Researcher: The target is an ArsR family transcriptional regulator from Actinomycetes, with this sequence: MDAEPGLAEAAQLFKVLGNESRLGLLQLIGAEPRTVGALVEATGMSQPLVSQHLRTLRQGGLVTASRAGKEVTYRLVDHHVAHVIADALIHVREPVAAESADETPSHSAQSEHKETA

The starting nanobody, numbered sequentially like the target, is: EVQLVESGGGLVQPGGSLRLSCAASGFTFSGYDMAWFRQAPGKEREFVAESRDEGSAKYGASVVGRFTMSRDDSKNTVYLQMNSLRAEDTAVYYCAAFKPGDYDPLHDYWGQGTLVTVSS

Computed backbone of the complex, before any changes:
């Protein structure tokens, strides 16, 4: 039985998106096309780190680069990428619905996992 | 011409240590932000560490506390001391040089890499 078409590629896409720094870069690029220098300044990340994340995003098919003279400007490849990110951010900001029955005798506070590459 | 040549890779047991070196030539070393990256088979290239100046370094989350990067600008050399090695540290390690303010990826310099294998 063949795997459903596109699932492997979509899984790879989410692996690329699964990095807080890359999501931040994509939000900036999605708001308007940006040079690498503008991204370094806006994020406070080092040039080597920004450059490697942009390489990963470009190789992942999420951004394109264009050259005008000595400047290189990055853009999202399409609006689908922007929509996926926006929907994920909307989802995570929604309040978690309380359980309808009395909760179990224990509860635990959840702390956010910090994940960086 | 610019050259970055990594050395010091090899086979090491989990929990062991290894020191990588990268000798640079063909550019003014002190004017560059130097970095280490790594790439395991089938994985994306991962940031490991960077150093803009002697005595300062920044680290990737997966290696902070275990790896120490240093540079000796008088010898045009950067080092990566790797302690408490784990199987997931197995990768080809690359030295790279970035000119501050020059954001064209074609102007970044990369070494050929040195293989580190962490296995019992």
């Amino acid at each position: 039985m063949d795997a459903e078409p596109g699932l492997a590629e979509a899984a790879q896409l989410f692996k690329v998106l699964g990095n807080e720094s890359r999501l931040g870069l994509l939000q900036l690029i999605g708001a308007e096309p940006r040079t690498v220098g503008a991204l370094v300044e806006a994020t406070g990340m080092s040039q080597p780190l920004v450059s490697q994340h942009l390489r990963t995003l470009r190789q992942g098919g999420l951004v394109t680069a264009s050259r005008a003279g000595k400047e290189v400007t990055y853009r999202l490849v399409d609006h689908h990428v922007a929509h996926v990110i926006a929907d994920a951010l909307i989802h995570v900001r929604e309040p978690v619905a309380a359980e309808s029955a009395d909760e179990t005798p224990s509860h635990s506070a959840q702390s956010e996992h910090k994940e960086t590459a | 011409e610019v050259q970055l040549v990594e050395s010091g890779g090899g086979l090491v047991q989990p929990g062991g240590s290894l020191r990588l070196s990268c000798a640079a030539s063909g550019f003014t070393f002190s004017g560059y932000d130097m970095a280490w990256f790594r790439q395991a088979p089938g994985k994306e290239r991962e940031f490991v560490a960077e150093s803009r100046d002697e005595g300062s370094a920044k680290y990737g989350a997966s290696v902070v506390g275990r790896f120490t990067m240093s540079r000796d600008d008088s010898k045009n050399t950067v080092y990566l001391q790797m302690n408490s090695l784990r199987a997931e540290d197995t990768a080809v390690y690359y030295c790279a040089a970035f000119k501050p303010g020059d954001y064209d990826p074609l102007h970044d310099y990369w070494g050929q890499g040195t293989l580190v294998t962490v296995s019992s």

All structures and binding effects here are computed predictions, not experimental measurements.

The first candidate is P105G, at a CDR3 proline with no steady target contact. Should it bind worse than the starting design?

Modeller: Yes, it is predicted to bind worse, and no reliable pose emerges. Glycine may loosen a loop that proline holds in shape. The starting design remains the current lead.

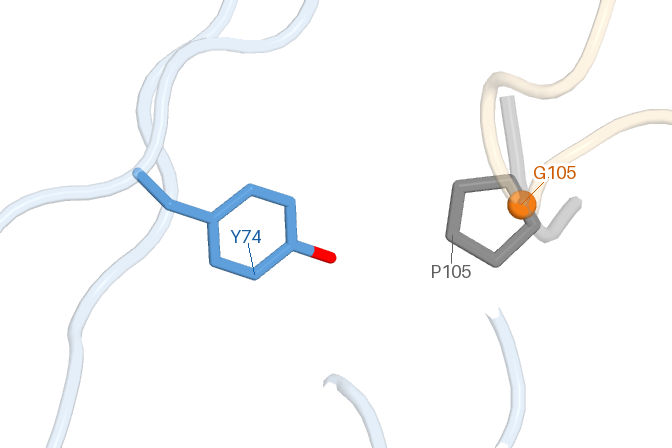
P105G laid onto the earlier pose near target Y74, with the old side chain gray, the new one orange and target residues blue. These views use one predicted model apiece and draw its polar contacts as dashes; a bond that most other predictions lack is treated as absent in the text.

Researcher: F98Q replaces a CDR3 ring resting on target P48. Does it bind less or more avidly?

Modeller: Far less avidly, by prediction, with no dependable docking. A polar amide is probably a poor partner for the nonpolar proline ring.

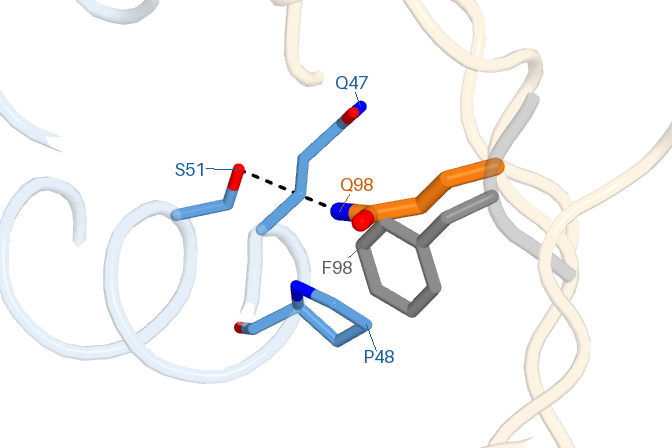
F98Q beside target Q47, P48 and S51.

Researcher: Y103 in CDR3 lies against target V36, G37 and Q47. Tell me plainly whether Y103F helps or harms.

Modeller: Neither, really, in the prediction. Phenylalanine keeps the same contacts, suggesting that the ring matters more than the hydroxyl. The current lead keeps tyrosine.

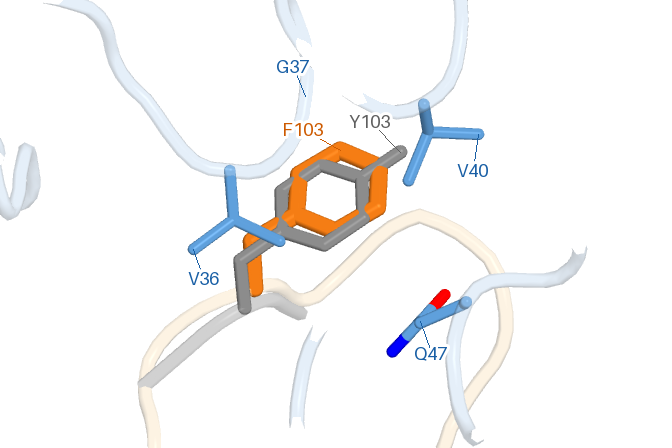
Y103F beside target V36, G37, V40 and Q47.

Researcher: P100Q changes a CDR3 proline that only grazes target Q47. Should it bind worse?

Modeller: No, it is expected to bind better, and it becomes the current lead. Glutamine still just brushes Q47. Elsewhere, binder A35 meets target P48 and binder F98 meets Q47, while binder R45 loses its backbone hydrogen bond to target Q52. Removing proline may let the loop settle differently.

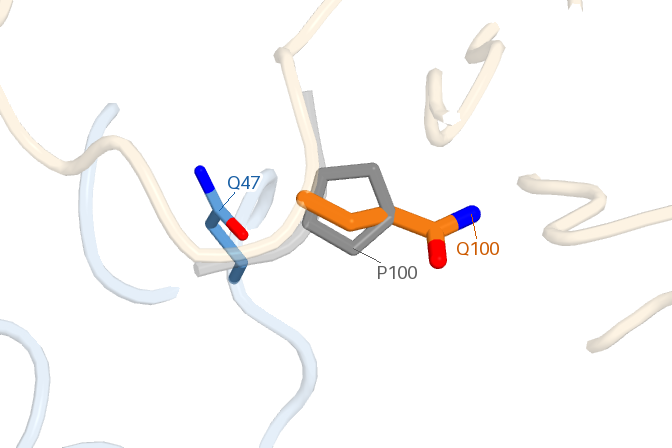
P100Q beside target Q47.

Researcher: Next is L106V+D108Y in CDR3. L106 skims target R67, and D108 has no lasting contact. Less or more avid?

Modeller: Less avid, as modelled, so neither edit is kept. V106 still skims R67, while Y108 packs against target S51 and hydrogen-bonds to it. These contacts don't explain the decline, and neither edit can be singled out.

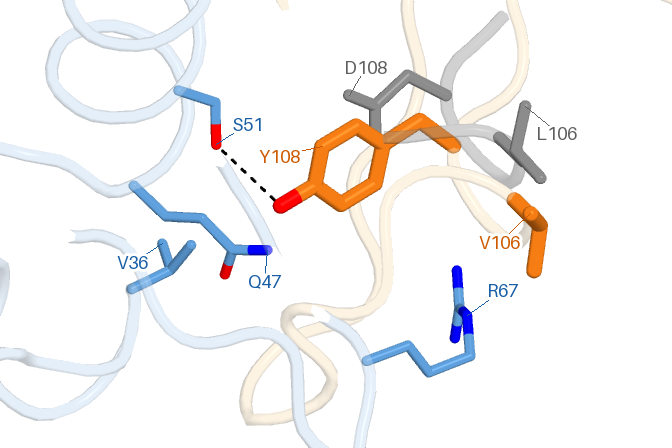
L106V+D108Y with target V36, Q47, S51 and R67.

Researcher: D33W+D108E changes a CDR1 aspartate lying on target P48, plus that same unengaged D108. Does it help or harm?

Modeller: It helps predicted binding, and both edits join the current lead. W33 spreads over target S46, Q47 and P48, and E108 forms a salt bridge with target R55. Binder A35 and E50 come off P48, and F98 comes off Q47. The broad ring and the longer acid are both plausible contributors, but their shares are unknown.

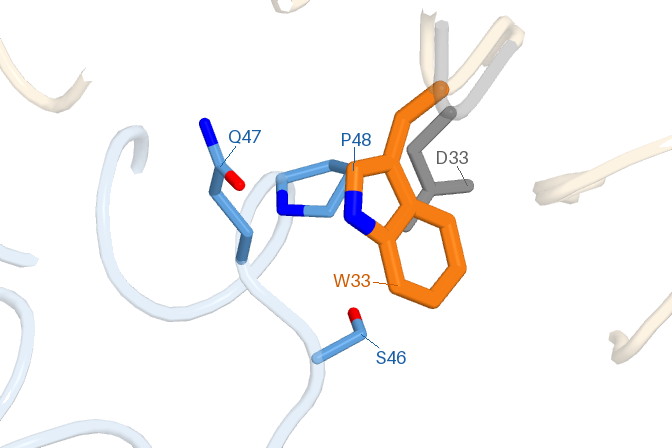
The D33W edit beside target S46, Q47 and P48.

Researcher: Binder Q100 makes only glancing contact with target Q47. Should Q100E bind worse?

Modeller: No, the prediction is about the same. Glutamate is just as peripheral, which may be why its charge matters little. Q100 stays.

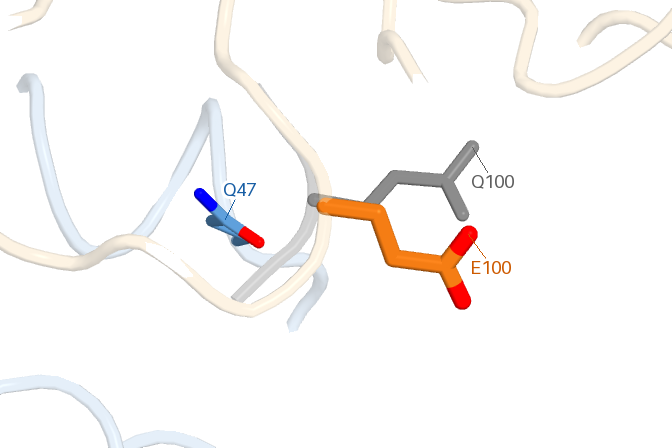
Q100E beside target Q47.

Researcher: In E50F+P105S, E50 of CDR2 hydrogen-bonds to target S46, and P105 now lightly touches target V72 and Y74. Less or more avid?

Modeller: Much less avid, computationally, with no trustworthy pose. Phenylalanine cannot make that hydrogen bond, and serine may slacken CDR3. Either or both could be responsible.

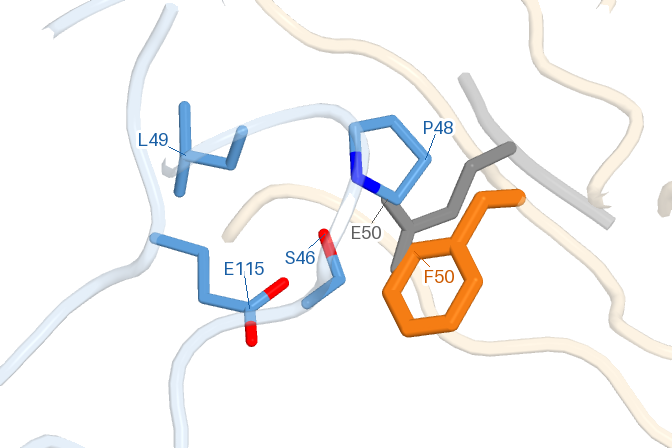
The E50F edit with target S46, P48, L49 and E115.

Researcher: Does P105L, at that same proline by target V72 and Y74, help or harm?

Modeller: It is predicted to harm binding. Leucine lies against target S51 instead. Perhaps that contact is too little to repay the loss of proline's rigidity.

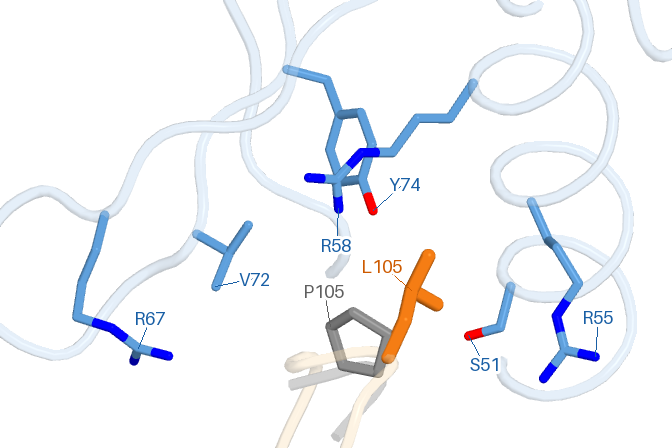
P105L with target S51, R55, R58, R67, V72 and Y74.

Researcher: Binder F98 now rests on target P48 and S51. Should F98L bind worse?

Modeller: No, it should bind about as well. Leucine holds P48 but not S51, which gains a hydrogen bond from binder E108. Nonpolar bulk seems sufficient here, even without a ring. The current lead keeps F98.

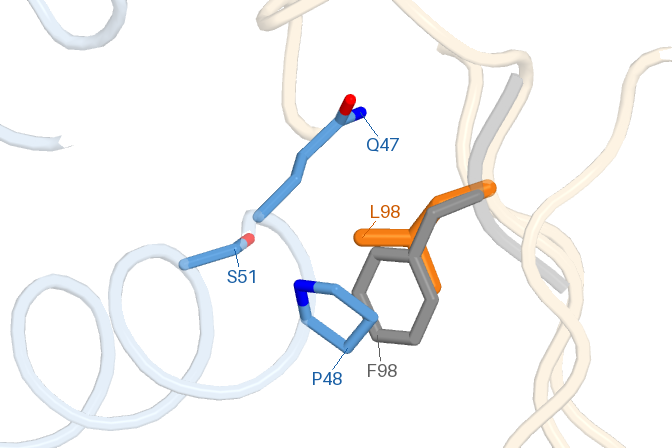
F98L beside target Q47, P48 and S51.

Researcher: D104 in CDR3 forms a salt bridge with target R67. Is D104E less or more avid?

Modeller: Less avid, in the model. Glutamate gives up the bridge and hydrogen-bonds to target Q47 and S51. Binder Y103 leaves target V36 and G37, while binder D102 trades its backbone bond to Q47 for a bond to G37's backbone and nears the like-charged target E71. Binder W110 picks up target R55. The extra methylene seems to disturb the loop's fit.

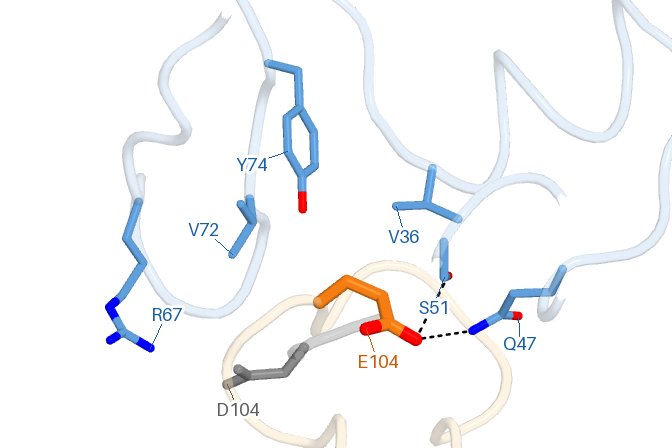
D104E with target V36, Q47, S51, R67, V72 and Y74.

Researcher: D104E+P105R changes both the aspartate paired with target R67 and the proline by target V72 and Y74. Help or harm?

Modeller: The predicted harm is large. E104 keeps the R67 bridge this time and touches V72, but R105 presses against target R55, and binder D102 again loses its backbone bond to target Q47. Since D104E alone costs less, the arginine probably adds a penalty through charge repulsion.

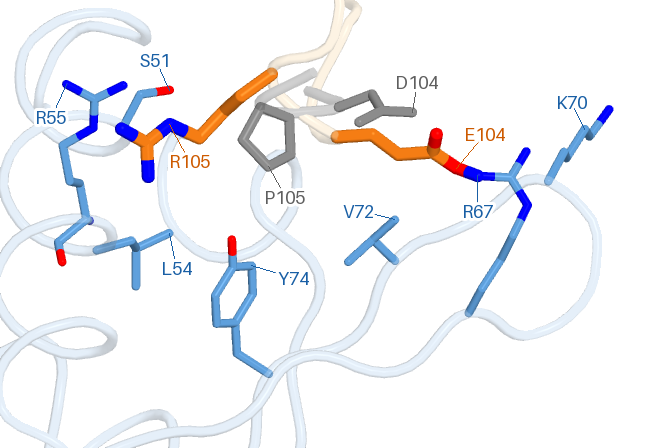
D104E+P105R with target S51, R55, R67 and V72.

Researcher: Y103R replaces the ring covering target V36, G37 and Q47. Should it bind worse?

Modeller: Yes, far worse, by prediction. Arginine hardly reaches V36 and Q47. Binder D102 loses its backbone bond to Q47, though binder W110 gains target Q52. With phenylalanine tolerated, this patch appears to prefer a flat aromatic face to a flexible, charged chain.

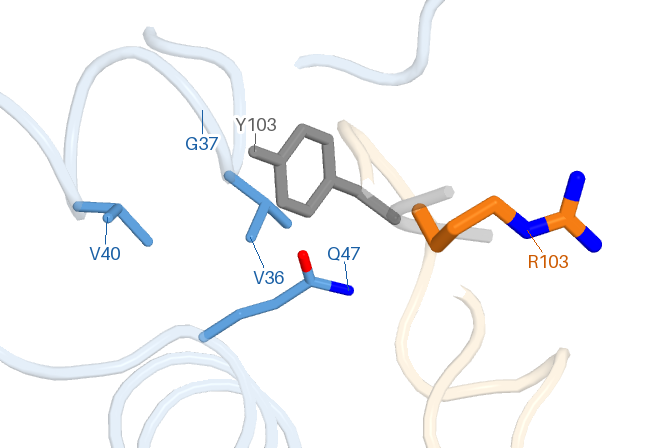
Y103R beside target V36, G37, V40 and Q47.

Researcher: F98G removes the side chain lying on target P48 and S51. Less or more avid?

Modeller: Less avid, as computed. Glycine makes no stable contact. Binder K99 loses its backbone bond to target Q47, and at target S46, binder W33's contact and E50's hydrogen bond give way to packing by binder F47 and E50. Binder K58 bonds to target G44's backbone. The interface seems to shift around the gap.

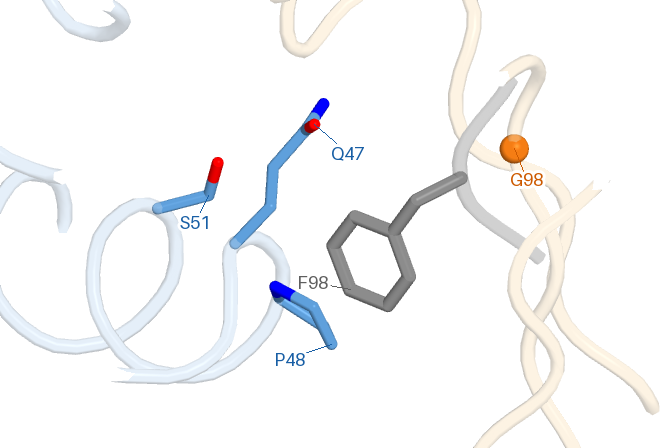
F98G beside target Q47, P48 and S51.

Researcher: F98E+G101V changes that same ring and a CDR3 glycine whose backbone hydrogen-bonds to target Q47. Does it help or harm?

Modeller: It harms predicted binding severely, leaving no credible pose. A charge against target P48 is probably costly, and valine may strain the backbone, but the two effects can't be separated.

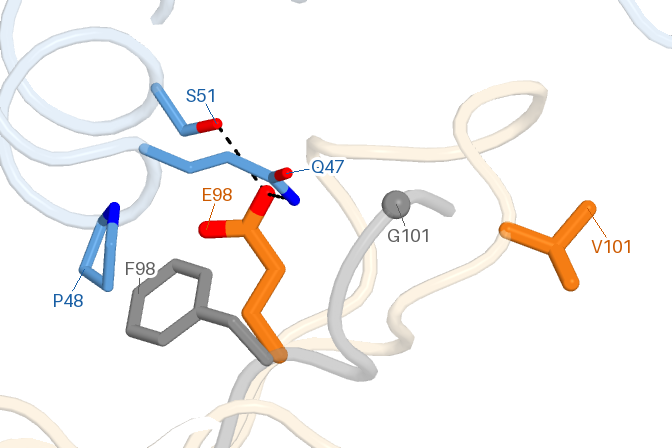
F98E+G101V beside target Q47, P48 and S51.

Researcher: P105Y replaces the proline grazing target V72 and Y74. Should it bind worse?

Modeller: No, it is predicted to bind better, and it becomes the current lead. Tyrosine lies against target R58 and R67. Binder D102 now touches target K70, and binder Y103 forms a backbone-to-backbone hydrogen bond with it. This comes despite binder K99 nearing K70's like charge and E108 losing its bridge to target R55. Aromatic rings pair well with arginines, which may repay the lost proline as the other replacements do not.

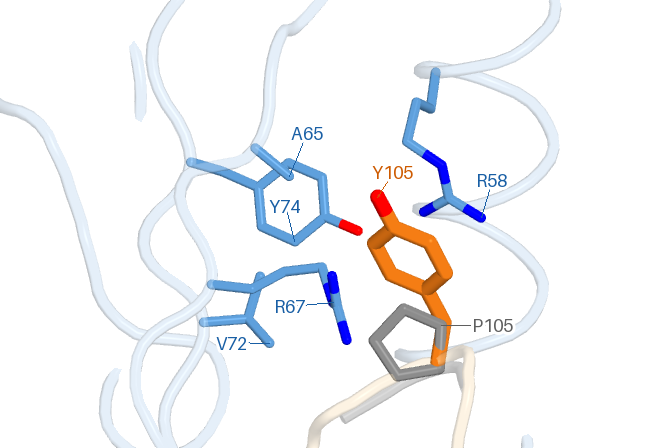
P105Y with target R58, A65, R67, V72 and Y74.

Researcher: F98S puts serine in place of the ring on target P48 and S51. Less or more avid?

Modeller: Far less avid, in the prediction, and the docking is uncertain. As with glutamine, a polar group probably cannot replace the nonpolar cover on P48. Why glycine costs less is unclear.

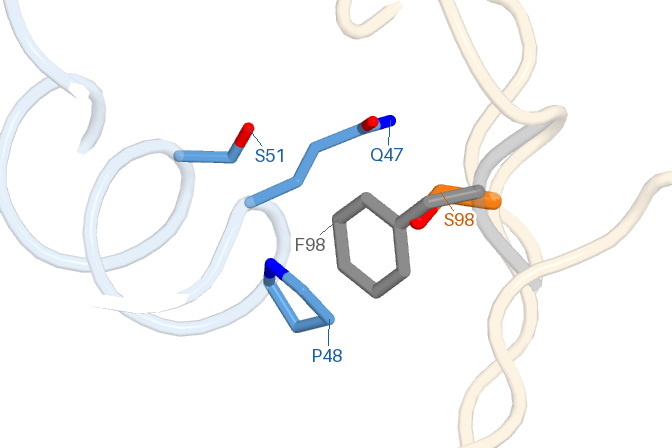
F98S beside target Q47, P48 and S51.

Researcher: H107 in CDR3 has no consistent target contact. Does H107E help or harm?

Modeller: It does great harm to predicted binding. Glutamate makes no steady contact either, but binder F37 leaves target P48, binder D102 loses its backbone bond to target Q47, and binder K99 moves away from target K70. The effect looks indirect, perhaps through loop shape.

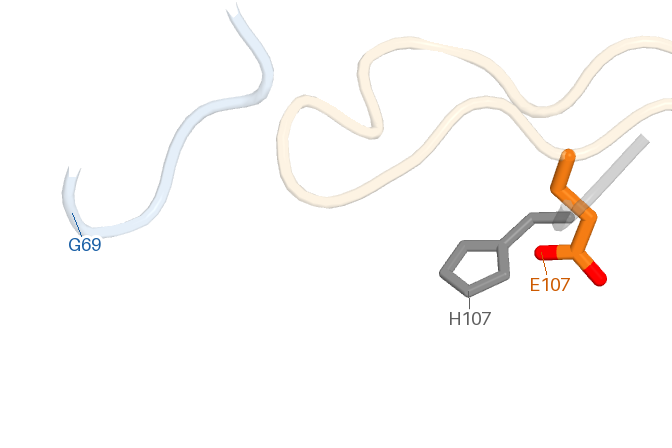
H107E near target G69.

Researcher: Which design is best overall?

Modeller: It is D33W+P100Q+P105Y+D108E, predicted to bind far better than the start, with a confidently modelled interface: EVQLVESGGGLVQPGGSLRLSCAASGFTFSGYWMAWFRQAPGKEREFVAESRDEGSAKYGASVVGRFTMSRDDSKNTVYLQMNSLRAEDTAVYYCAAFKQGDYDYLHEYWGQGTLVTVSS

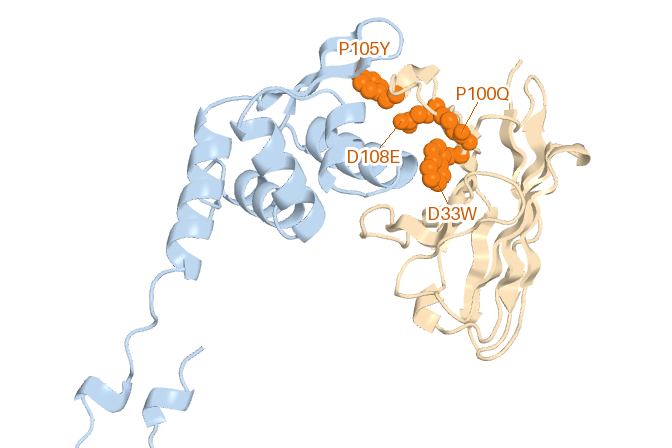
The final complex, with the target pale blue, the binder pale orange and the changed side chains as orange spheres.

Researcher: What does this target want from a binder?

Modeller: The predictions favor nonpolar cover around target P48 and L49, supplied by binder W33, F37, F47 and F98. Position 98 accepts phenylalanine or leucine. Target Q47 takes backbone hydrogen bonds from binder K99, G101 and D102, and target S46 bonds to binder E50.

They also favor an aromatic ring at binder 103 over target V36 and G37, aspartate at 104 paired with target R67, and tyrosine at 105 against target R58 and R67. Binder E44 adds a salt bridge to target R22, and glutamine or glutamate suits binder 100.

They disfavor polar residues or glycine at binder 98, arginine at 103, glutamate at 104, and glycine, leucine or probably arginine at 105. Even positions without steady contact need care, as glutamate at 107 shows.